# Interface edits in a minibinder against ribosome-binding factor A

The target was ribosome-binding factor A from Planctomycetota.

Target sequence: MSSRRLLKAAEAIREVVANAIVTEVRDPRVRDVTVIGVEVSPDMREAKVKVSVMGDETQKNLSLRGLQNSAGFLQSKIANRMDTRYTPKLRFEVDRGQENAMTVSEILARIQQEKEGATDDRDQNDSGEDATPHSND

Starting binder sequence: SLEEFYEFVDGLADALIRDFKSMIRIFKKNPNAPKEKQLETIEKLKRHIDNLGVYVAEYVLLTDDKEAAQKLIDKYIEVANLHEELVSVYKSN

The two are predicted to dock like this:
């Protein structure tokens, strides 16, 4: 029962924070941030907010500082939406899972090599990228 | 590891699906919100789609697991469709 309540709290916090980051947070350091998930402590005093930040380590650190500077505002948004008497203190962490893969430069170089060496287009352009620019009419 | 990268991309895709669904509801509930703010939100979320697309492409290039790759591609398509829906709501407002 307590884990179900913690999961519901985490879901509510995630939605509030994610929407507010896009629509209301104006700190210029908070750029290209996506909330991946939220974990609420069993006593509901803290919430760890895992975020994805596009950019290098400098941008990630700037975004963390901007998010922490916005924590009070975000906590007030949570308090308005939740039915509990407490609002957890927010702590932000950057998800660094992209470090387990090719860099963007390596991906682009491989795509260019595939275009030069073959006409077969096996990259990810079936997901809304238009590799042929014309759908007539 | 490649498994950890999959979990990262999968988690990011799920997060974006939820963000777009929530924003579609917000746009529908607030049709009189300034159009400039709505467009700004769409543009911010579009950058996130582009970022996801890069990660999905990277995973597809690295993996031998075609089923896992297809799962991520399908989620990317779902995000793209939700973006089109959000734009459609914006145009109606």
């Amino acid at each position: 029962m307590s884990s179900r309540r913690l999961l519901k709290a985490a879901e509510a916090i995630r939605e509030v924070v994610a929407n507010a980051i896009v629509t209301e947070v104006r700190d210029p350091r908070v750029r290209d941030v996506t909330v991946i998930g939220v974990e609420v402590s069993p006593d509901m005093r803290e919430a760890k907010v895992k975020v994805s930040v596009m950019g290098d380590e400098t941008q990630k650190n700037l975004s963390l500082r901007g998010l922490q500077n916005s924590a009070g505002f975000l906590q007030s948004k949570i308090a308005n939406r939740m039915d509990t008497r407490y609002t957890p203190k927010l702590r932000f962490e950057v998800d660094r899972g992209q470090e387990n893969a090719m860099t963007v430069s390596e991906i682009l170089a491989r795509i260019q090599q595939e275009k030069e060496g073959a006409t077969d287009d096996r990259d990810q352009n079936d997901s809304g990228e238009d590799a042929t620019p014309h759908s007539n009419d | 590891s490649l498994e950890e990268f999959y979990e990262f991309v999968d988690g990011l895709a799920d997060a974006l699906i939820r963000d777009f669904k929530s924003m579609i509801r917000i746009f529908k509930k607030n049709p009189n919100a300034p159009k400039e703010k709505q467009l700004e939100t769409i543009e911010k979320l579009k950058r996130h789609i582009d970022n996801l697309g890069v990660y999905v492409a990277e995973y597809v290039l690295l993996t031998d697991d075609k089923e896992a790759a297809q799962k991520l591609i399908d989620k990317y398509i779902e995000v793209a469709n939700l973006h089109e829906e959000l734009v459609s709501v914006y145009k109606s407002n």

All structures and binding effects described here were inferred by computation, and none was measured.

## Mutant 1

For binder edits p.Phe8Trp and p.His48Glu, the binding prediction was strongly unfavorable relative to the starting design, which remained the incumbent. Binder Phe8 had rested against target Asp95, Gly97 and Gln98, while binder His48 had touched target Asp32 and hydrogen-bonded to target Thr34. The mutant could not be placed reliably. The larger ring may have fitted poorly, or target Asp32 may have repelled the new carboxylate.

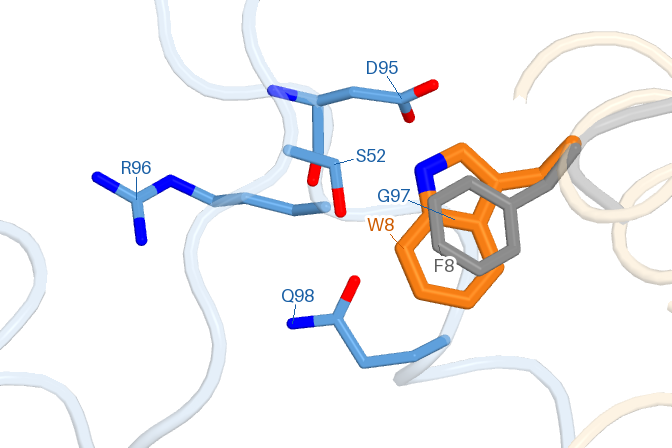
The p.Phe8Trp edit is overlaid on the incumbent's pose near target Asp95, Gly97 and Gln98, with the old side chain gray, the new one orange and target residues blue. The close-ups each come from a single predicted structure, whose polar contacts are dashed; the text counts only contacts that most of the models share.

## Mutant 2

The effect of p.Met23Ile and p.Leu62Gln on predicted binding was strongly favorable. Binder residue 23, in helix 1, exchanged contact with target Thr23 for target Asn19. In helix 2, binder Gln62 kept leucine's packing against target Met102, added a hydrogen bond to that residue's backbone and reached target Ile107. Glutamine plausibly suited a site offering both nonpolar surface and exposed backbone, although neither edit was tested alone. Both were carried into the new incumbent.

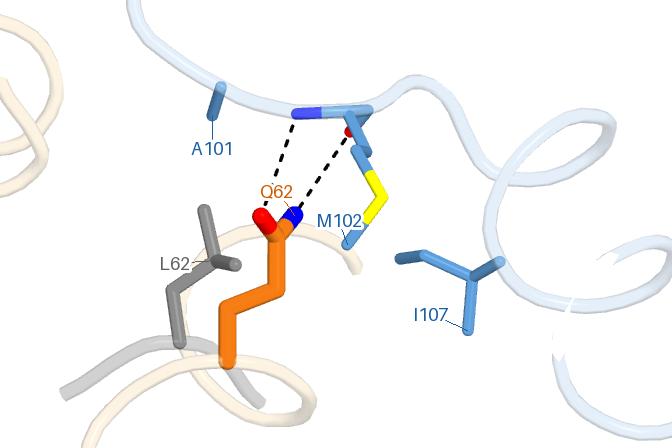
The p.Leu62Gln edit is shown with target Ala101, Met102 and Ile107.

## Mutant 3

With p.Glu4Ile and p.Ala15Ser included, the binder was expected to underperform the incumbent. Binder residue 4 still touched target Asn100. Where alanine had leaned on target Ile36, binder Ser15 hydrogen-bonded to the backbone of target Val35 and Ile36. However, binder Arg18 traded its bond to that backbone for a salt bridge with target Glu11, and binder His48 lost packing against target Asp32 and Val33. These losses may have outweighed the gains.

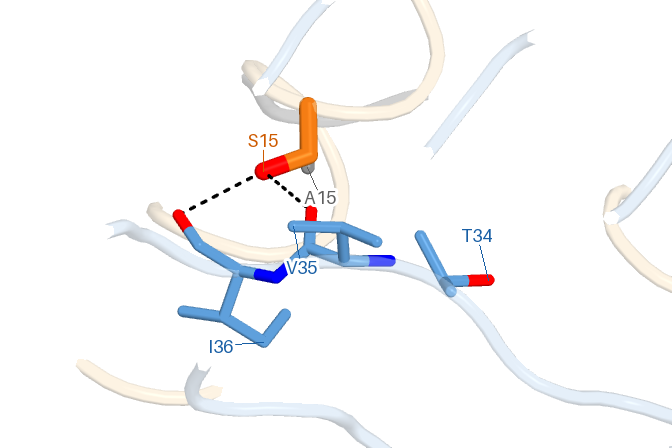
The p.Ala15Ser edit is shown with target Thr34, Val35 and Ile36.

## Mutant 4

The mutant carrying p.Asp19Tyr and p.Ile26His was compared with the incumbent, and its predicted binding was judged far worse. Binder Asp19 had formed a salt bridge with target Arg14, and binder Ile26 had lain against target Asn19. No dependable model of the complex emerged, so the loss of the charge pair remained only a possible cause.

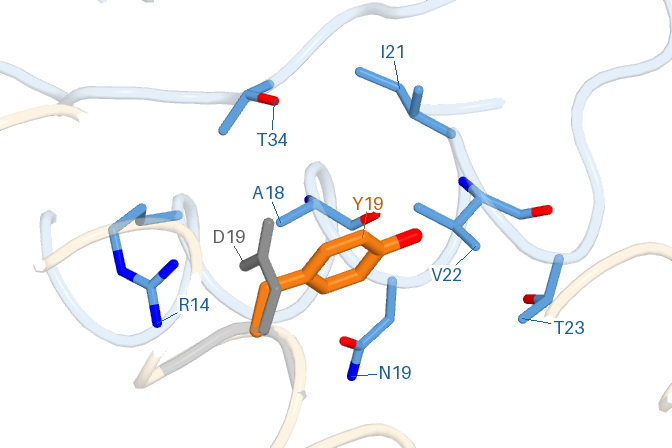
The p.Asp19Tyr edit is overlaid on the incumbent's pose near target Arg14, Ala18, Asn19 and Val22.

## Mutant 5

The p.Phe8Gly and p.Gln62Arg mutant was predicted to bind less avidly than the incumbent. Without a side chain, binder Gly8 only grazed target Gln98 and no longer covered target Asp95 or Gly97. Binder Arg62 gave up target Met102 and Ile107 and sat near target Arg110. Both lost packing and repulsion between positive charges could have contributed.

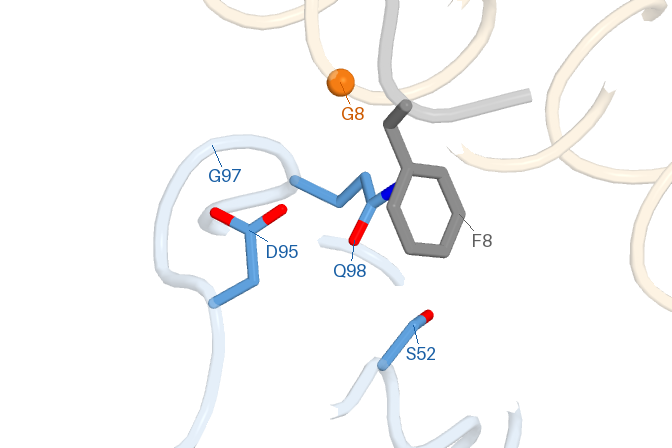
The p.Phe8Gly edit is shown with target Ser52, Asp95, Gly97 and Gln98.

## Mutant 6

When p.Asp19Gln and p.Gln62Leu were made, computed binding fell sharply. Binder Gln19 hydrogen-bonded to the backbone of target Ala18, but the salt bridge with target Arg14 was gone. Binder Leu62 still touched target Met102, without the backbone hydrogen bond or the contact with target Ile107. The result suggested that at least one of the lost interactions mattered.

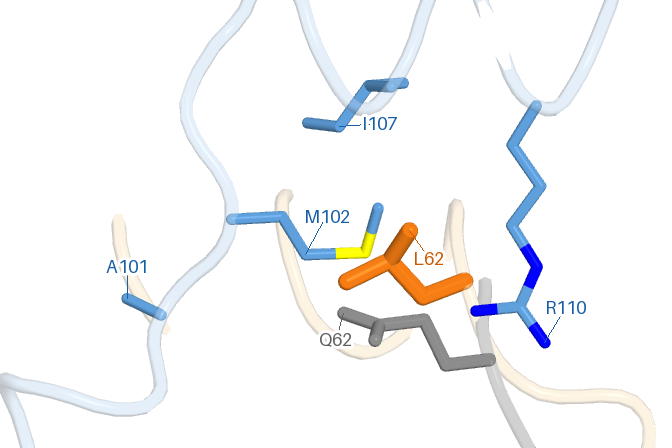
The p.Gln62Leu edit is shown with target Ala101, Met102, Ile107 and Arg110.

## Mutant 7

For p.Phe5Leu with p.Glu58Leu, the binding prediction was strongly unfavorable. Binder Phe5 had spanned target Gln98, Asn100 and Ala101, of which leucine reached only Gln98. Binder Glu58 had lain along target Thr103 and Val104 and bonded to the latter's backbone, whereas leucine, with no polar group, met target Ile107. The binder shifted on the target, perhaps because both helices had lost anchorage in this region.

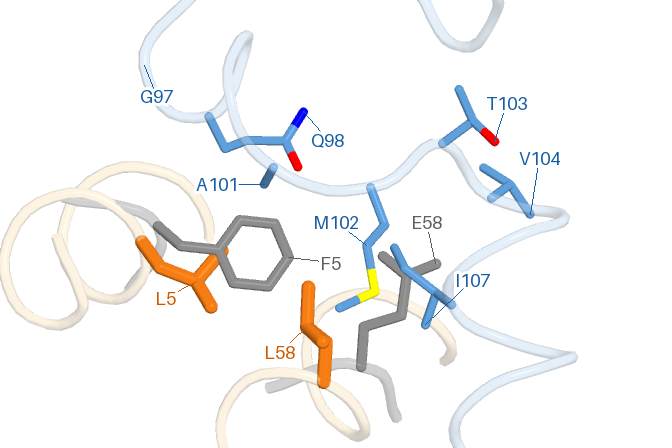
The p.Glu58Leu and p.Phe5Leu edits are shown with target Gln98, Ala101, Thr103, Val104 and Ile107.

## Mutant 8

The modelled effect of p.Arg18Lys and p.Lys44Tyr on binding was severely detrimental. Binder Lys18 stayed against target Arg14 but lacked arginine's hydrogen bond to the backbone of target Ile36. Binder residue 44 moved its hydrogen bond from the backbone of target Val22 to that of target Val33 and packed against target Val22 and Asp32. Neighboring binder Leu45 lost target Val22, possibly displaced by the ring.

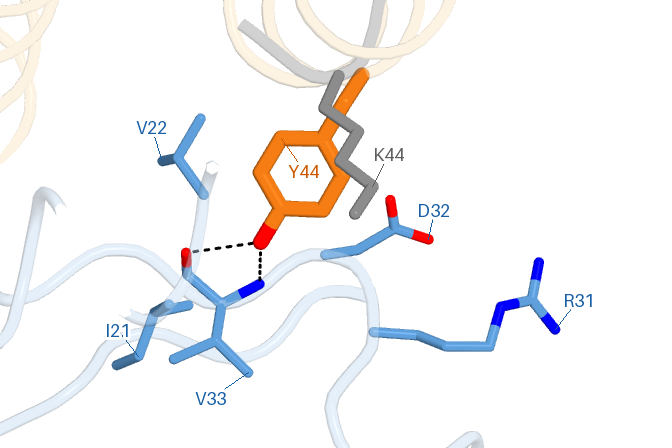
The p.Lys44Tyr edit is shown with target Val22, Asp32 and Val33.

## Mutant 9

With p.Glu4Asn and p.Asn51Leu included, the binder was expected to fall far short of the incumbent. The shorter binder Asn4 left target Asn100 and merely brushed target Gly97, while binder Leu51 kept asparagine's contact with target Met54. Binder Phe5 also lost target Asn100, and binder Glu58 lost its bond to the backbone of target Val104, so some of the cost may have been indirect.

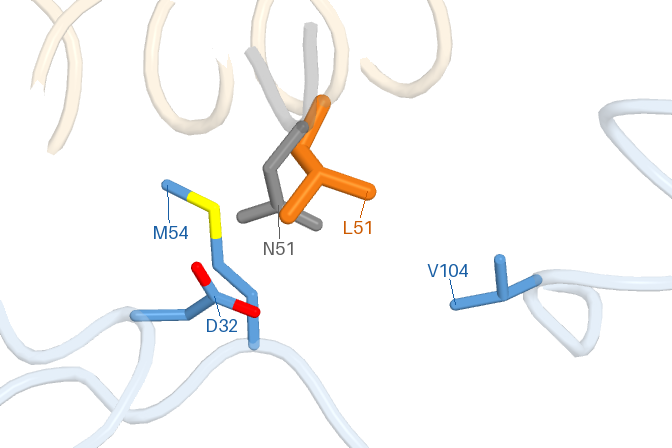
The p.Asn51Leu edit is shown with target Asp32, Met54 and Val104.

## Mutant 10

The mutant carrying p.Phe5Ser and p.Phe8Ile was assessed against the incumbent, and its computed binding was far worse. Binder Ser5 made no lasting contact, binder Ile8 retained target Gly97 and Gln98 but not Asp95, and the binder changed position. The two phenylalanines, a helical turn apart, had probably supplied a broad surface that smaller side chains could not reproduce.

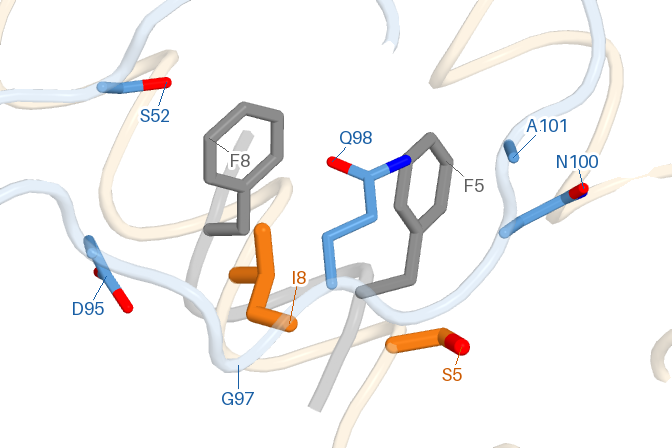
The p.Phe8Ile and p.Phe5Ser edits are shown with target Asp95, Gly97, Gln98, Asn100 and Ala101.

## Mutant 11

The p.Asn51Trp and p.Glu58Ser mutant was predicted to bind about as well as the incumbent. Binder Trp51 maintained contact with target Met54. Binder residue 58 moved from target Thr103 and Val104 to target Ala101 and Met102, bonding to the latter's backbone. Binder Gln62 lost its own bond there and its contact with target Ile107, losses that the serine may have offset. Neither edit was kept.

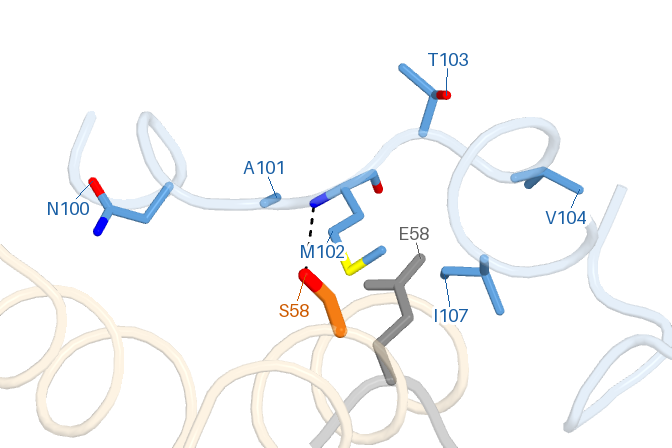
The p.Glu58Ser edit is shown with target Ala101, Met102, Thr103 and Val104.

## Mutant 12

When p.Glu4Lys and p.His48Asn were made, predicted binding rose. Binder Lys4 touched target Asn100, as glutamate had. Binder Asn48 kept the hydrogen bond to target Thr34 and replaced histidine's packing against target Asp32 and Val33 with a bond to the latter's backbone. Nearby, binder Thr41 took over from binder Lys44 in bonding to the backbone of target Val22. A compact amide may have suited the target strand, though its contribution was not isolated. Both edits entered the new incumbent.

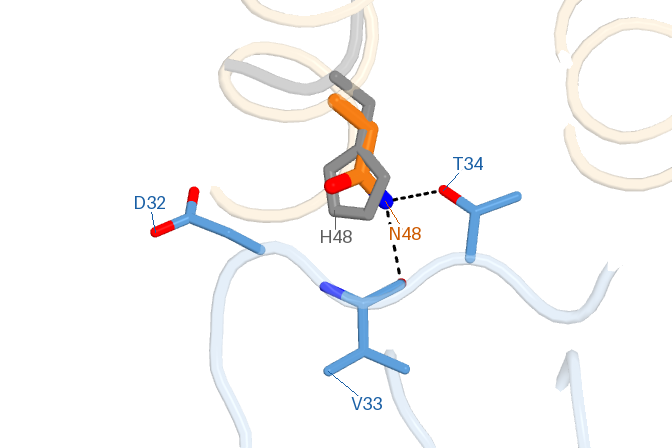
The p.His48Asn edit is shown with target Asp32, Val33 and Thr34.

## Mutant 13

For p.Leu16Arg with p.Asp19Ile, the binding prediction was strongly unfavorable. Binder Arg16 hydrogen-bonded to target Thr34, where leucine had packed. Binder Ile19 lay against target Ala18, Asn19 and Val22 but could not form the salt bridge with target Arg14. The binder moved and its N-terminal residues left target Asn100, suggesting that the new contacts did not support the previous arrangement.

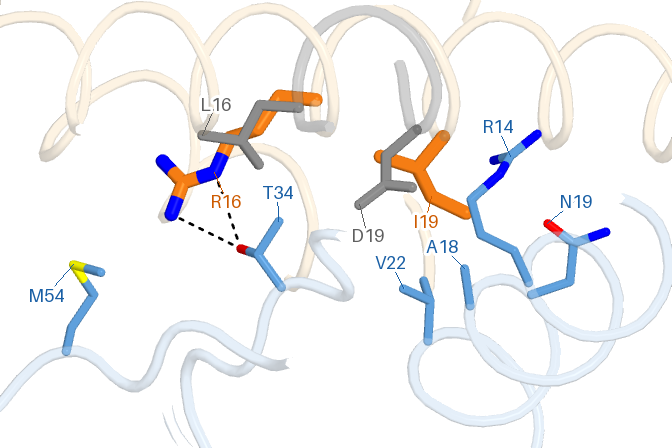
The p.Asp19Ile and p.Leu16Arg edits are shown with target Arg14, Ala18, Asn19, Val22 and Thr34.

## Mutant 14

The computed effect of p.Lys4Glu and p.Gln62Lys on binding was severely detrimental. The binder settled differently, and neither new residue engaged the target consistently, forfeiting their predecessors' contacts with target Asn100, Met102 and Ile107. Because binder Glu4 had been accommodated in earlier incumbents, the loss of binder Gln62 seemed the likelier main cause.

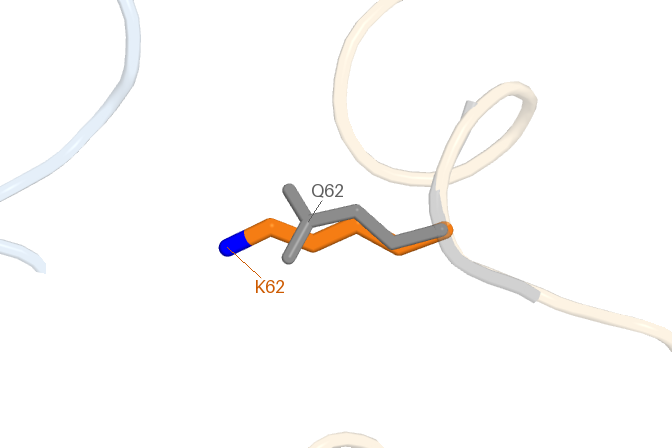
The p.Gln62Lys edit is shown with the incumbent overlaid on the new pose and no target residue near enough to draw.

## Mutant 15

With p.Ala15Leu and p.Gln62Tyr included, the binder was expected to trail the incumbent by a wide margin. Binder Ala15 had lightly touched target Thr34, Val35 and Ile36, whereas leucine pressed against target Arg14 and Ile36. Binder Tyr62 lost glutamine's contacts and only skimmed target Leu108. Added bulk at either site may have caused the accompanying displacement of the binder.

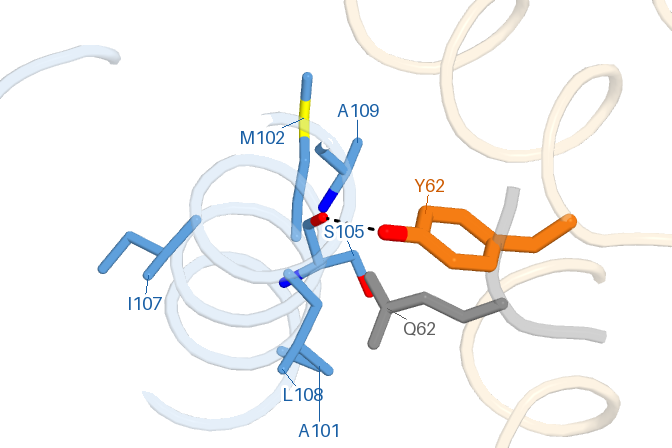
The p.Gln62Tyr edit is shown with target Met102, Ile107 and Leu108.

## Mutant 16

The mutant carrying p.Phe5Arg and p.Thr41Met was compared with the incumbent, and its predicted binding was judged far worse. A flexible, charged side chain replaced the ring that had covered target Gln98, Asn100 and Ala101. Methionine lacked the hydroxyl that had allowed binder Thr41 to bond to the backbone of target Val22. Either change could have mattered, but the modelled complex was too uncertain to interpret.

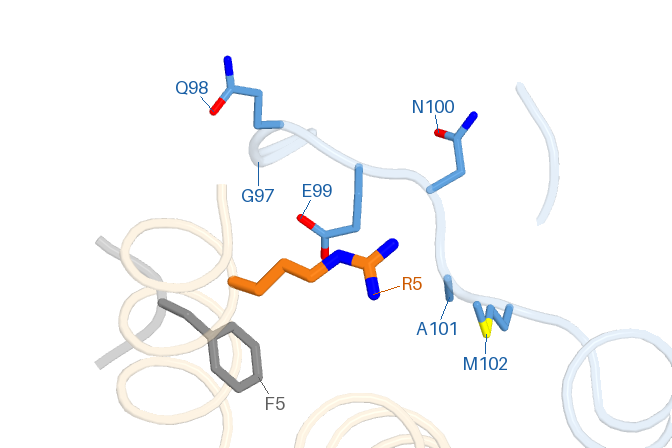
The p.Phe5Arg edit is shown with target Gln98, Asn100 and Ala101.

## Mutant 17

The p.Arg18Leu and p.Glu40Asp mutant was predicted to bind much as the incumbent did. Binder Leu18 preserved packing against target Arg14 while removing a like charge from its vicinity, and binder residue 40 had no persistent target contact in either form. A positive charge at binder position 18 therefore appeared dispensable. The edits were not retained.

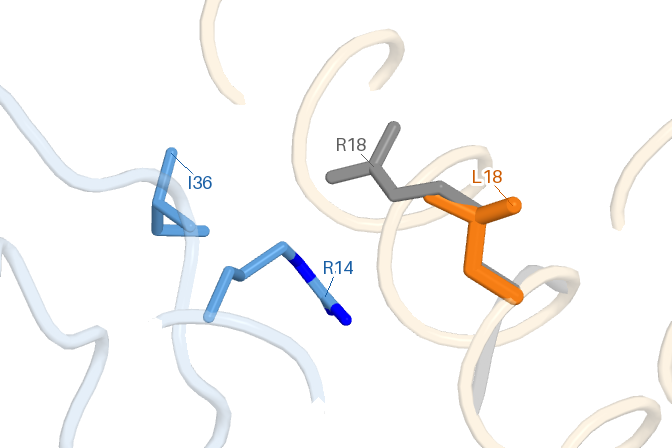
The p.Arg18Leu edit is shown with target Arg14 and Ile36.

## Mutant 18

When p.Phe8Asn and p.Thr41Leu were made, predicted binding dropped steeply. The edits removed the binder's aromatic cover over target Asp95, Gly97 and Gln98 and its hydroxyl beside the backbone of target Val22. Both were plausible liabilities, but no trustworthy bound arrangement was obtained to distinguish them.

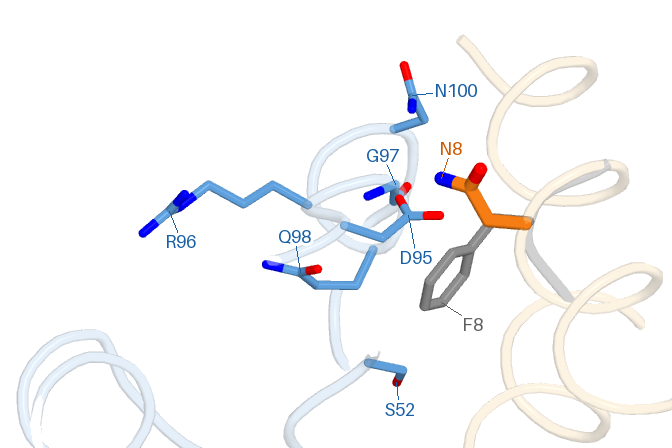
The p.Phe8Asn edit is overlaid on the incumbent's pose near target Asp95, Gly97 and Gln98.

## Mutant 19

For p.Phe8Val with p.Arg18Gln, the binding prediction was unfavorable. Binder Val8 scarcely reached target Asp95, and binder Gln18 made only marginal contact with target Arg14, where arginine had packed. The binder shifted and its N-terminal residues lost target Asn100. The shorter side chains probably left too little packing to hold it in place.

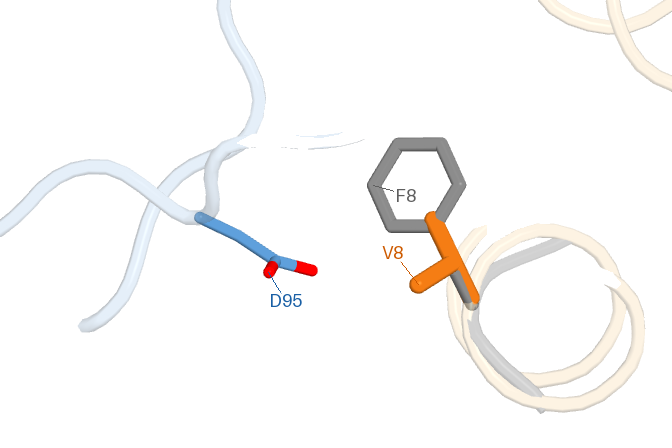
The p.Phe8Val edit is shown near target Asp95, with the incumbent overlaid on the new pose.

## The resulting design and the target's preferences

The best design overall was mutant 12, which carried p.Glu4Lys, p.Met23Ile, p.His48Asn and p.Leu62Gln. It was predicted to bind far better than the starting design, and its interface was modelled with confidence.

Final binder sequence: SLEKFYEFVDGLADALIRDFKSIIRIFKKNPNAPKEKQLETIEKLKRNIDNLGVYVAEYVLQTDDKEAAQKLIDKYIEVANLHEELVSVYKSN

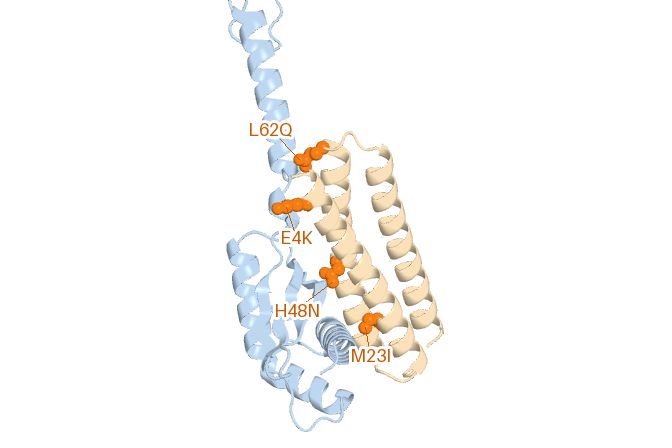
The whole final complex is shown with the target pale blue, the binder pale orange and side chains that differ from the start as orange spheres.

Because edits came in pairs, preferences at single positions remained inferences. The predictions favored phenylalanine at binder positions 5 and 8, covering the target from Asp95 to Ala101. They also favored polar side chains able to bond to exposed target backbone: binder Gln62 at target Met102, binder Asn48 at target Val33 and binder Thr41 at target Val22. Aspartate was preferred at binder position 19, opposite target Arg14. Binder Lys4 and Ile23 accompanied the gains, the former resting against target Asn100 and the latter against target Asn19 and Val22.

Binder positions 18, 51 and 58 were selectively tolerant. Leu18, Trp51 and Ser58 appeared in mutants with little predicted change, whereas Lys18, Gln18, Leu51 and Leu58 appeared in poorer ones.

On the binder, the predictions argued against replacing Phe5, Phe8 or Gln62, removing the charge of Asp19, enlarging Ala15, Thr41 or Lys44, and introducing arginine at position 16 or glutamate at position 48. Overall, they favored a binder that combined aromatic packing with modestly sized hydrogen-bonding groups directed at the target's backbone.